Q: A loop histidine on the target, an MmcQ/YjbR family DNA-binding protein from Weissella, lies against the first helix of an 83-residue minibinder.

The target sequence is: MYTREQLIALVQDHTATHETYPFNKTNSHETIIWTVMKHTASNKITAMIFEREAVLYLTLKLTPDHVDEMIKTRGITRAYHMNKRHWITIAVNDTEATKQEMLGMLAESERLTKQ

The starting binder is: SNPNVADIDLSVLLQLVAAGVDDKTTKKIAKIFMKKLKGDMRAMGKLDKATDDQLFDQMVKVFRKNAADFKKKYGVEVEAVKQ

The predicted pose of the binder on its target:
């Protein structure tokens, strides 16, 4: 359904973010390519995109109540490396979340991170 | 040794990047934080056996303990310490 490039484009088209690779430029031992979409106004993470074991993931910031709601959806979990109260990870090609729901969550992530 | 320690190193980096800390500063701070975190866990005799959750909890404590110095020095609040 989504390729990595399509997902990056989706984020770029709907948010004021730019594509960065903070962990793969500095001779890191990290083998996963972390695409970190930083908000141009704040330099904060609005979205992260990565692949692991052939699964494409999107990590977003939500309010704590919205996190608690969305993790009930197949393919959405609390983010492992991030503050679990605020961050979710979506397996974008293996989730019951609709595109409209993902765009709504992406808009919320931008609202929470642009300042 | 404990593979969960490598996972927490990434978590420390991500907390700093998420807060808007630039990449060079993130790398410097992450080294300092990991040294403090490992030292704390080692002093408790827990470093070799720590779970992901235990290390994440310790990461939060280290960030909270140093939050004032971080804000003063870098002008940022790390998400691990926010409510």

What kind of evidence is there for how substitutions in this binder fare?

A: All structures and changes in binding are computed, not measured. Each trial is compared with the incumbent, the best design so far.

Q: The first trial changes phenylalanine 56 to tryptophan, in helix 3, where it rests on target Met82. True or false: variant and starting design bind about equally?

A: False; the variant is predicted to bind better and becomes the incumbent. Trp56 meets target His81, and the binder's tail gains contacts with target Tyr80 and Asn83, although binder Glu79 loses its salt bridge to target Lys61. The larger ring may fit this loop more snugly.

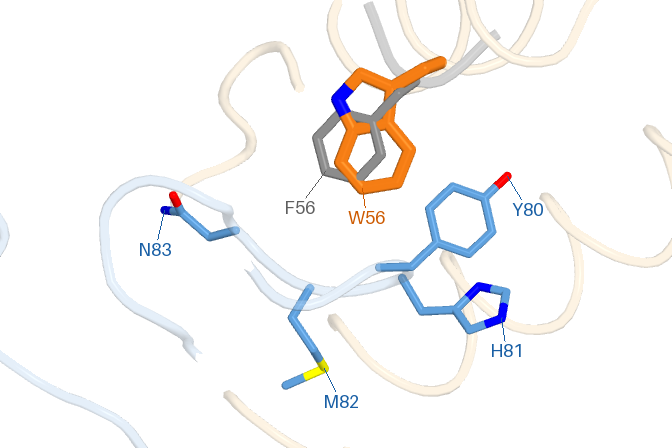
Phenylalanine 56 to tryptophan beside target Tyr80, His81, Met82 and Asn83, with the old side chain gray, the new orange and target residues blue. These views use one predicted model apiece and draw its polar contacts as dashes; the text follows the consensus of the predictions, so the two can differ.

Q: In helix 1, Asp7 makes a backbone hydrogen bond to target His81. Does aspartate 7 to tyrosine make the binder stickier?

A: No, it is modelled as about equally sticky, so the incumbent stays. Tyr7 keeps the bond and leans on the histidine, while binder Gln83 leaves target Tyr80. Gains and losses may cancel.

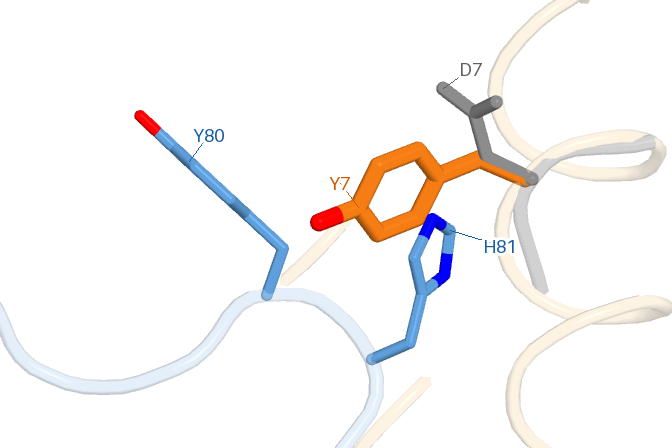
Aspartate 7 to tyrosine, with target Tyr80 and His81.

Q: My budget only covers improvements. Does leucine 10 to isoleucine with glutamate 79 to arginine qualify? Leu10 touches target Phe23, Trp34 and His81, and Glu79 pairs with target Arg85.

A: It doesn't; predicted binding goes down. Ile10 loses target Phe23, and Arg79 has no lasting partner. Either the altered branching or a positive charge near the target's arginine could be responsible.

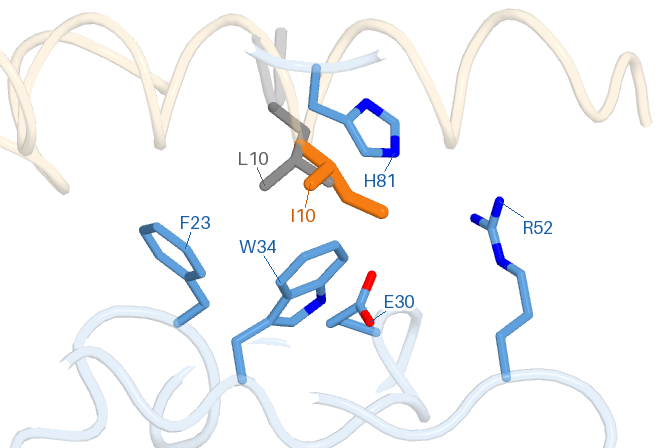
Leucine 10 to isoleucine, with target Phe23, Trp34 and His81 among its neighbours.

Q: What does valine 78 to isoleucine do to affinity? This helix 4 valine has no stable contact with the target.

A: It raises predicted affinity, and the substitution is carried forward. Ile78 has no stable contact either, so the contacts don't explain the gain.

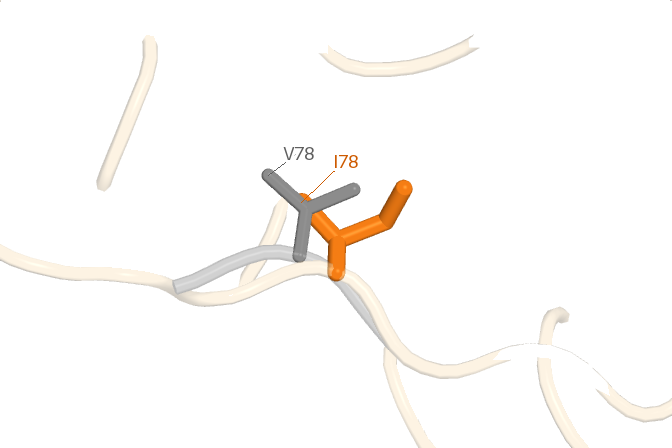
Valine 78 to isoleucine, with no target residue close enough to draw.

Q: Next come alanine 19 to isoleucine and valine 81 to histidine. Ala19 grazes target Lys44, and Val81 lies against target Asn83. Is it true that variant and incumbent bind about equally?

A: No; the variant is predicted to bind far worse. Ile19 still only grazes the lysine, and the binder's new histidine makes a backbone hydrogen bond to target Asn83. These contacts neither account for the drop nor single out one substitution.

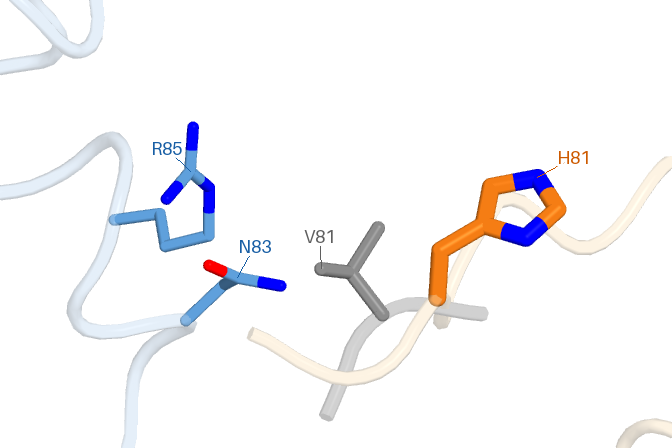
Valine 81 to histidine, with target Asn83 and Arg85.

Q: Binder Leu13 touches target Phe23, and Gly20, in the loop after helix 1, makes a backbone hydrogen bond to target Asn43. Do leucine 13 to alanine and glycine 20 to serine make it stickier?

A: No, it is predicted to be far less sticky. The binder cannot be placed reliably, so its new contacts are unknown. Alanine may cover too little of the aromatic ring, or the loop may need glycine's backbone freedom.

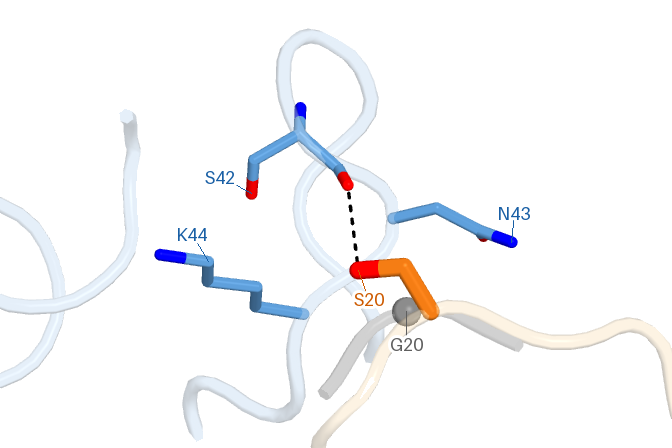
Glycine 20 to serine, with target Ser42, Asn43 and Lys44.

Q: Binder Leu14 sits among target Phe23, Met48, His81 and Met82. Does leucine 14 to methionine earn a place in my budget?

A: It does; computed binding goes up, making this the incumbent. Met14 keeps those partners and reaches target Trp34, while binder Val17 picks up target Pro22. A flexible, unbranched chain probably follows this largely hydrophobic pocket better.

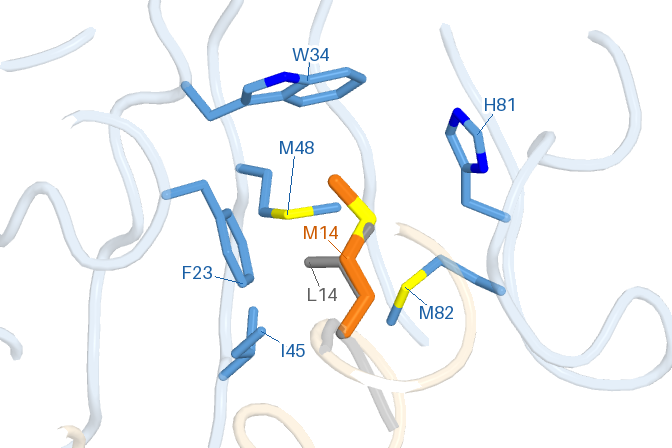
Leucine 14 to methionine, with target Phe23, Trp34, Ile45, Met48, His81 and Met82.

Q: What do aspartate 7 to asparagine and aspartate 52 to proline do to affinity? Asp7 now hydrogen-bonds to target Tyr80 and His81, and Asp52 brushes that tyrosine.

A: They raise it in the prediction, and both are kept. Asn7 rests against target Tyr80 without those bonds, and Pro52 only brushes it. The contacts offer no clear reason; shedding negative charge or stiffening helix 3 might help.

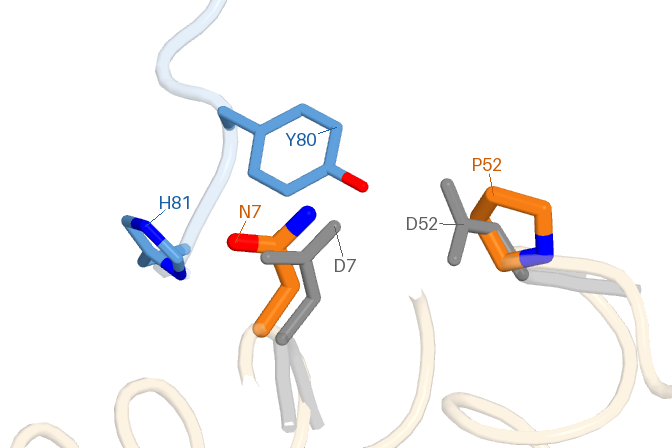
Aspartate 7 to asparagine and aspartate 52 to proline, with target Tyr80 and His81.

Q: Binder Lys82 has no persistent target contact. True or false: with lysine 82 to leucine, binding stays about equal?

A: True, as modelled, and the incumbent stands. Leu82 makes a backbone hydrogen bond to target Asn83, perhaps offset by the loss of binder Glu79's salt bridge to target Lys61, which comes and goes between models.

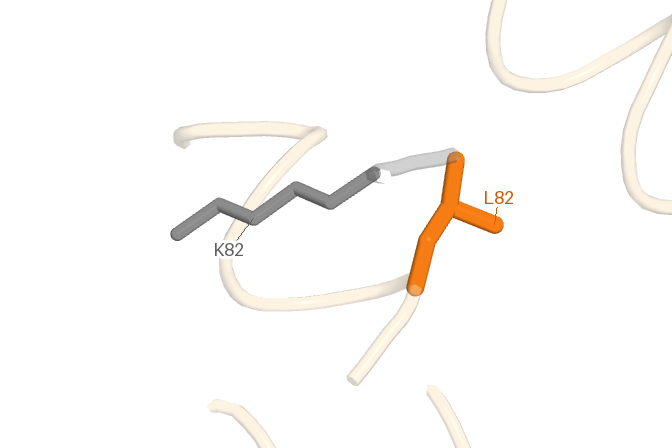
Lysine 82 to leucine, with the old binder laid onto the new pose and no target residue near enough to draw.

Q: Is the binder stickier if lysine 82 to leucine comes with phenylalanine 33 to valine? Phe33, in helix 2, also lacks a persistent target contact.

A: Yes, it is predicted to be stickier, and both join the incumbent. Val33 finds no regular partner, Leu82 again bonds to target Asn83, and binder Ser11 and Gln15 bond to the backbones of target His81 and Asn83, respectively. Since Leu82 alone is neutral, Val33 seems to matter, alone or in combination, possibly by adjusting how the helices settle.

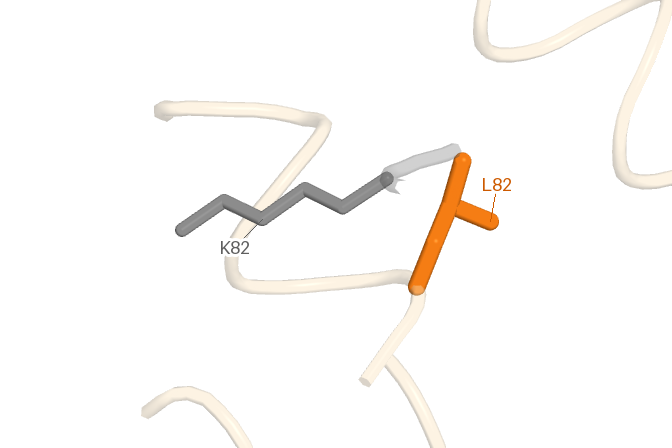
Lysine 82 to leucine in the paired trial, with the old binder overlaid on the new pose and no target residue within drawing range.

Q: Do alanine 19 to serine and aspartate 23 to glutamate qualify for my budget? Ala19 skims target Lys44, and Asp23 forms a salt bridge with target Lys25.

A: They don't; predicted binding is flat. Each new residue only skims its lysine, suggesting that this salt bridge contributes little.

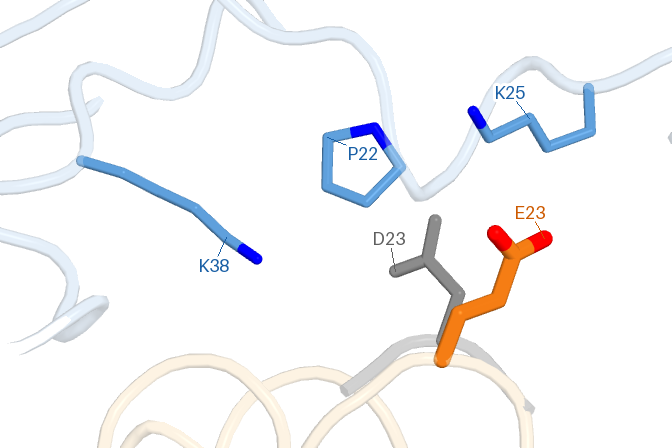
Aspartate 23 to glutamate, with target Pro22, Lys25 and Lys38.

Q: What happens to affinity with methionine 14 to isoleucine and glutamine 15 to arginine? Met14 occupies the pocket by target Trp34, and Gln15 bonds to the backbone of target Asn83.

A: Expected affinity falls sharply. Ile14 misses the tryptophan, Arg15 touches the asparagine without that bond, and binder Asn7 and Ser11 lose backbone hydrogen bonds with target His81. Poorer pocket filling, a disturbed polar network, or both could explain it.

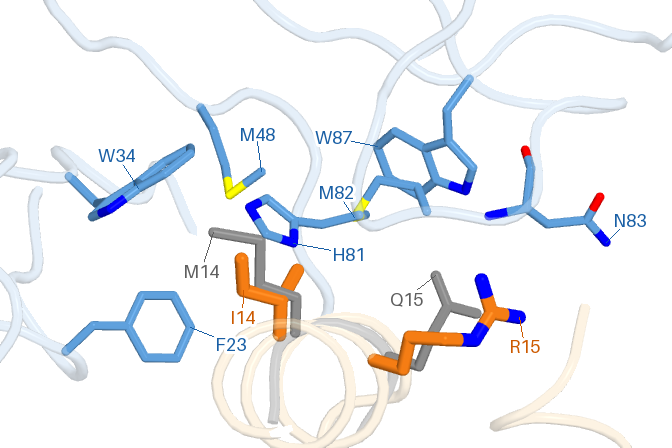
Methionine 14 to isoleucine and glutamine 15 to arginine, with target residues including Phe23, Trp34, His81 and Asn83.

Q: Do leucine 13 to arginine and aspartate 23 to glutamate add stickiness? Leu13 lies on target Phe23, and binder Asp23 pairs with target Lys25.

A: No, the variant is modelled as about equally sticky. Glu23 keeps the salt bridge here, and Arg13 still covers the ring, its hydrocarbon stem plausibly standing in for leucine.

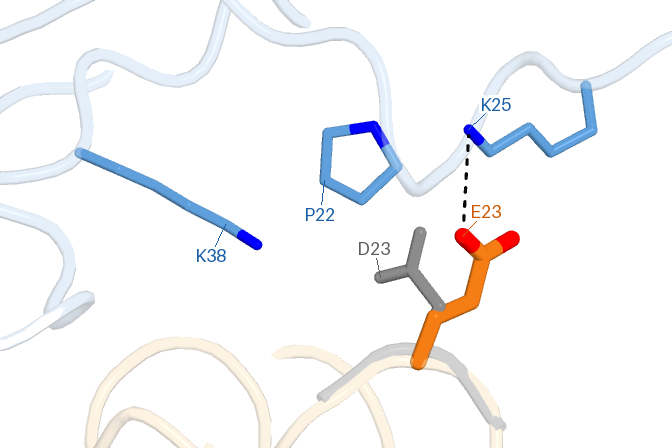
Aspartate 23 to glutamate, near target Pro22, Lys25 and Lys38.

Q: Take leucine 10 to phenylalanine with leucine 13 to isoleucine. Both leucines touch target Phe23, and Leu10 also meets target Trp34 and His81. True or false: this roughly matches the incumbent?

A: True; predicted binding is about equal. Those contacts persist and Phe10 reaches target Glu30, but binder Asn7 and Ser11 lose hydrogen bonds to target His81. Extra bulk may trade polar contacts for packing.

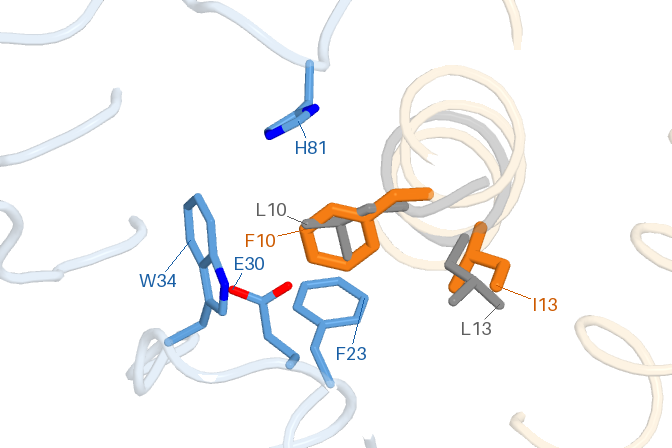
Leucine 10 to phenylalanine and leucine 13 to isoleucine, with target Phe23, Glu30, Trp34 and His81.

Q: Are serine 11 to glutamate and alanine 19 to glutamate worth my budget? Ser11 bonds to both the side chain and backbone of target His81, while Ala19 hardly reaches target Lys44.

A: They aren't; computed binding goes down. Glu11 loses the backbone bond, binder Asn7 leaves target Tyr80 and His81, and Glu19 forms no salt bridge. Glutamate may be too large beside the histidine, though neither substitution is tested alone.

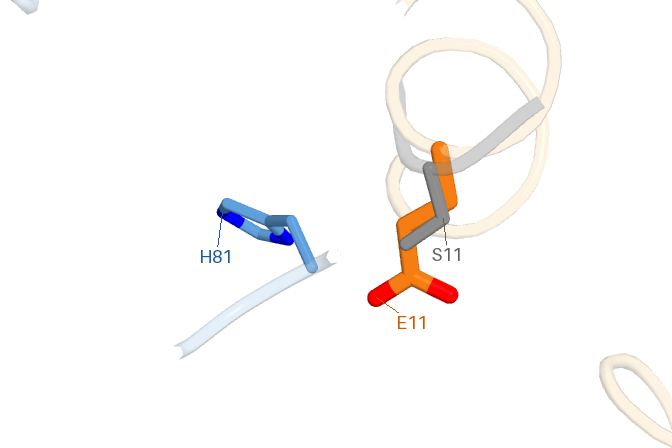
Serine 11 to glutamate, with target His81.

Q: What does methionine 44 to lysine do to affinity? This helix 2 methionine makes no consistent target contact.

A: It leaves predicted affinity about the same, so the methionine stays. The binder's new lysine doesn't engage the target either, which may be why.

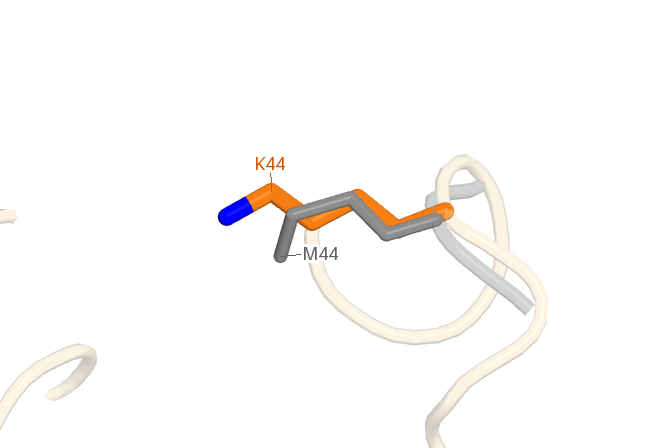
Methionine 44 to lysine, with no target residue close enough to draw.

Q: Which design ranks best overall?

A: The best is the incumbent from the tenth trial: SNPNVANIDLSVLMQLVAAGVDDKTTKKIAKIVMKKLKGDMRAMGKLDKATPDQLWDQMVKVFRKNAADFKKKYGVEIEAVLQ

It carries Asn7, Met14, Val33, Pro52, Trp56, Ile78 and Leu82. It is predicted to bind far better than the start, with a confidently modelled interface.

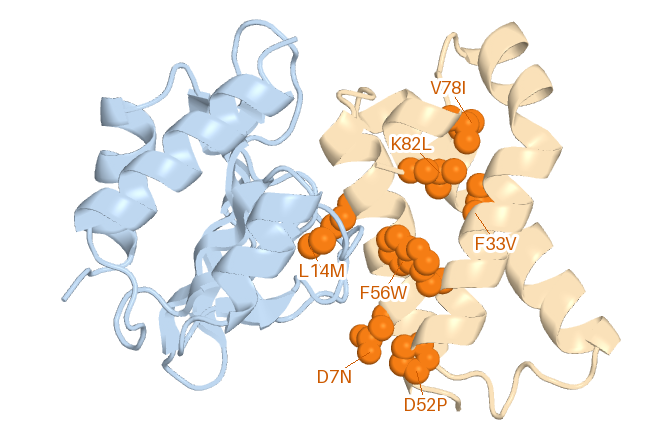
The whole final complex, with the target pale blue, the binder pale orange and side chains that differ from the start as orange spheres.

Q: What does this target want from a binder?

A: The predictions favor a helix that lays hydrophobic side chains at positions 10, 13, 14 and 17 around target Phe23, with methionine at 14 reaching target Trp34. Position 13 accepts leucine, isoleucine or arginine in the combinations tried. Along the target loop from Tyr80 to Asn83, they favor neutral polar residues at binder positions 7, 11 and 15, and tryptophan at 56. Binder Val33 and Ile78 appear to help indirectly, while the salt bridge to target Lys25 looks dispensable.

The cautions are less certain, since each comes from paired substitutions. The predictions lean against isoleucine at binder position 10 or 14, long charged side chains at 11 or 15, and arginine at 79. They also disfavor trimming Leu13 to alanine while replacing Gly20, and enlarging Ala19 and Val81 together.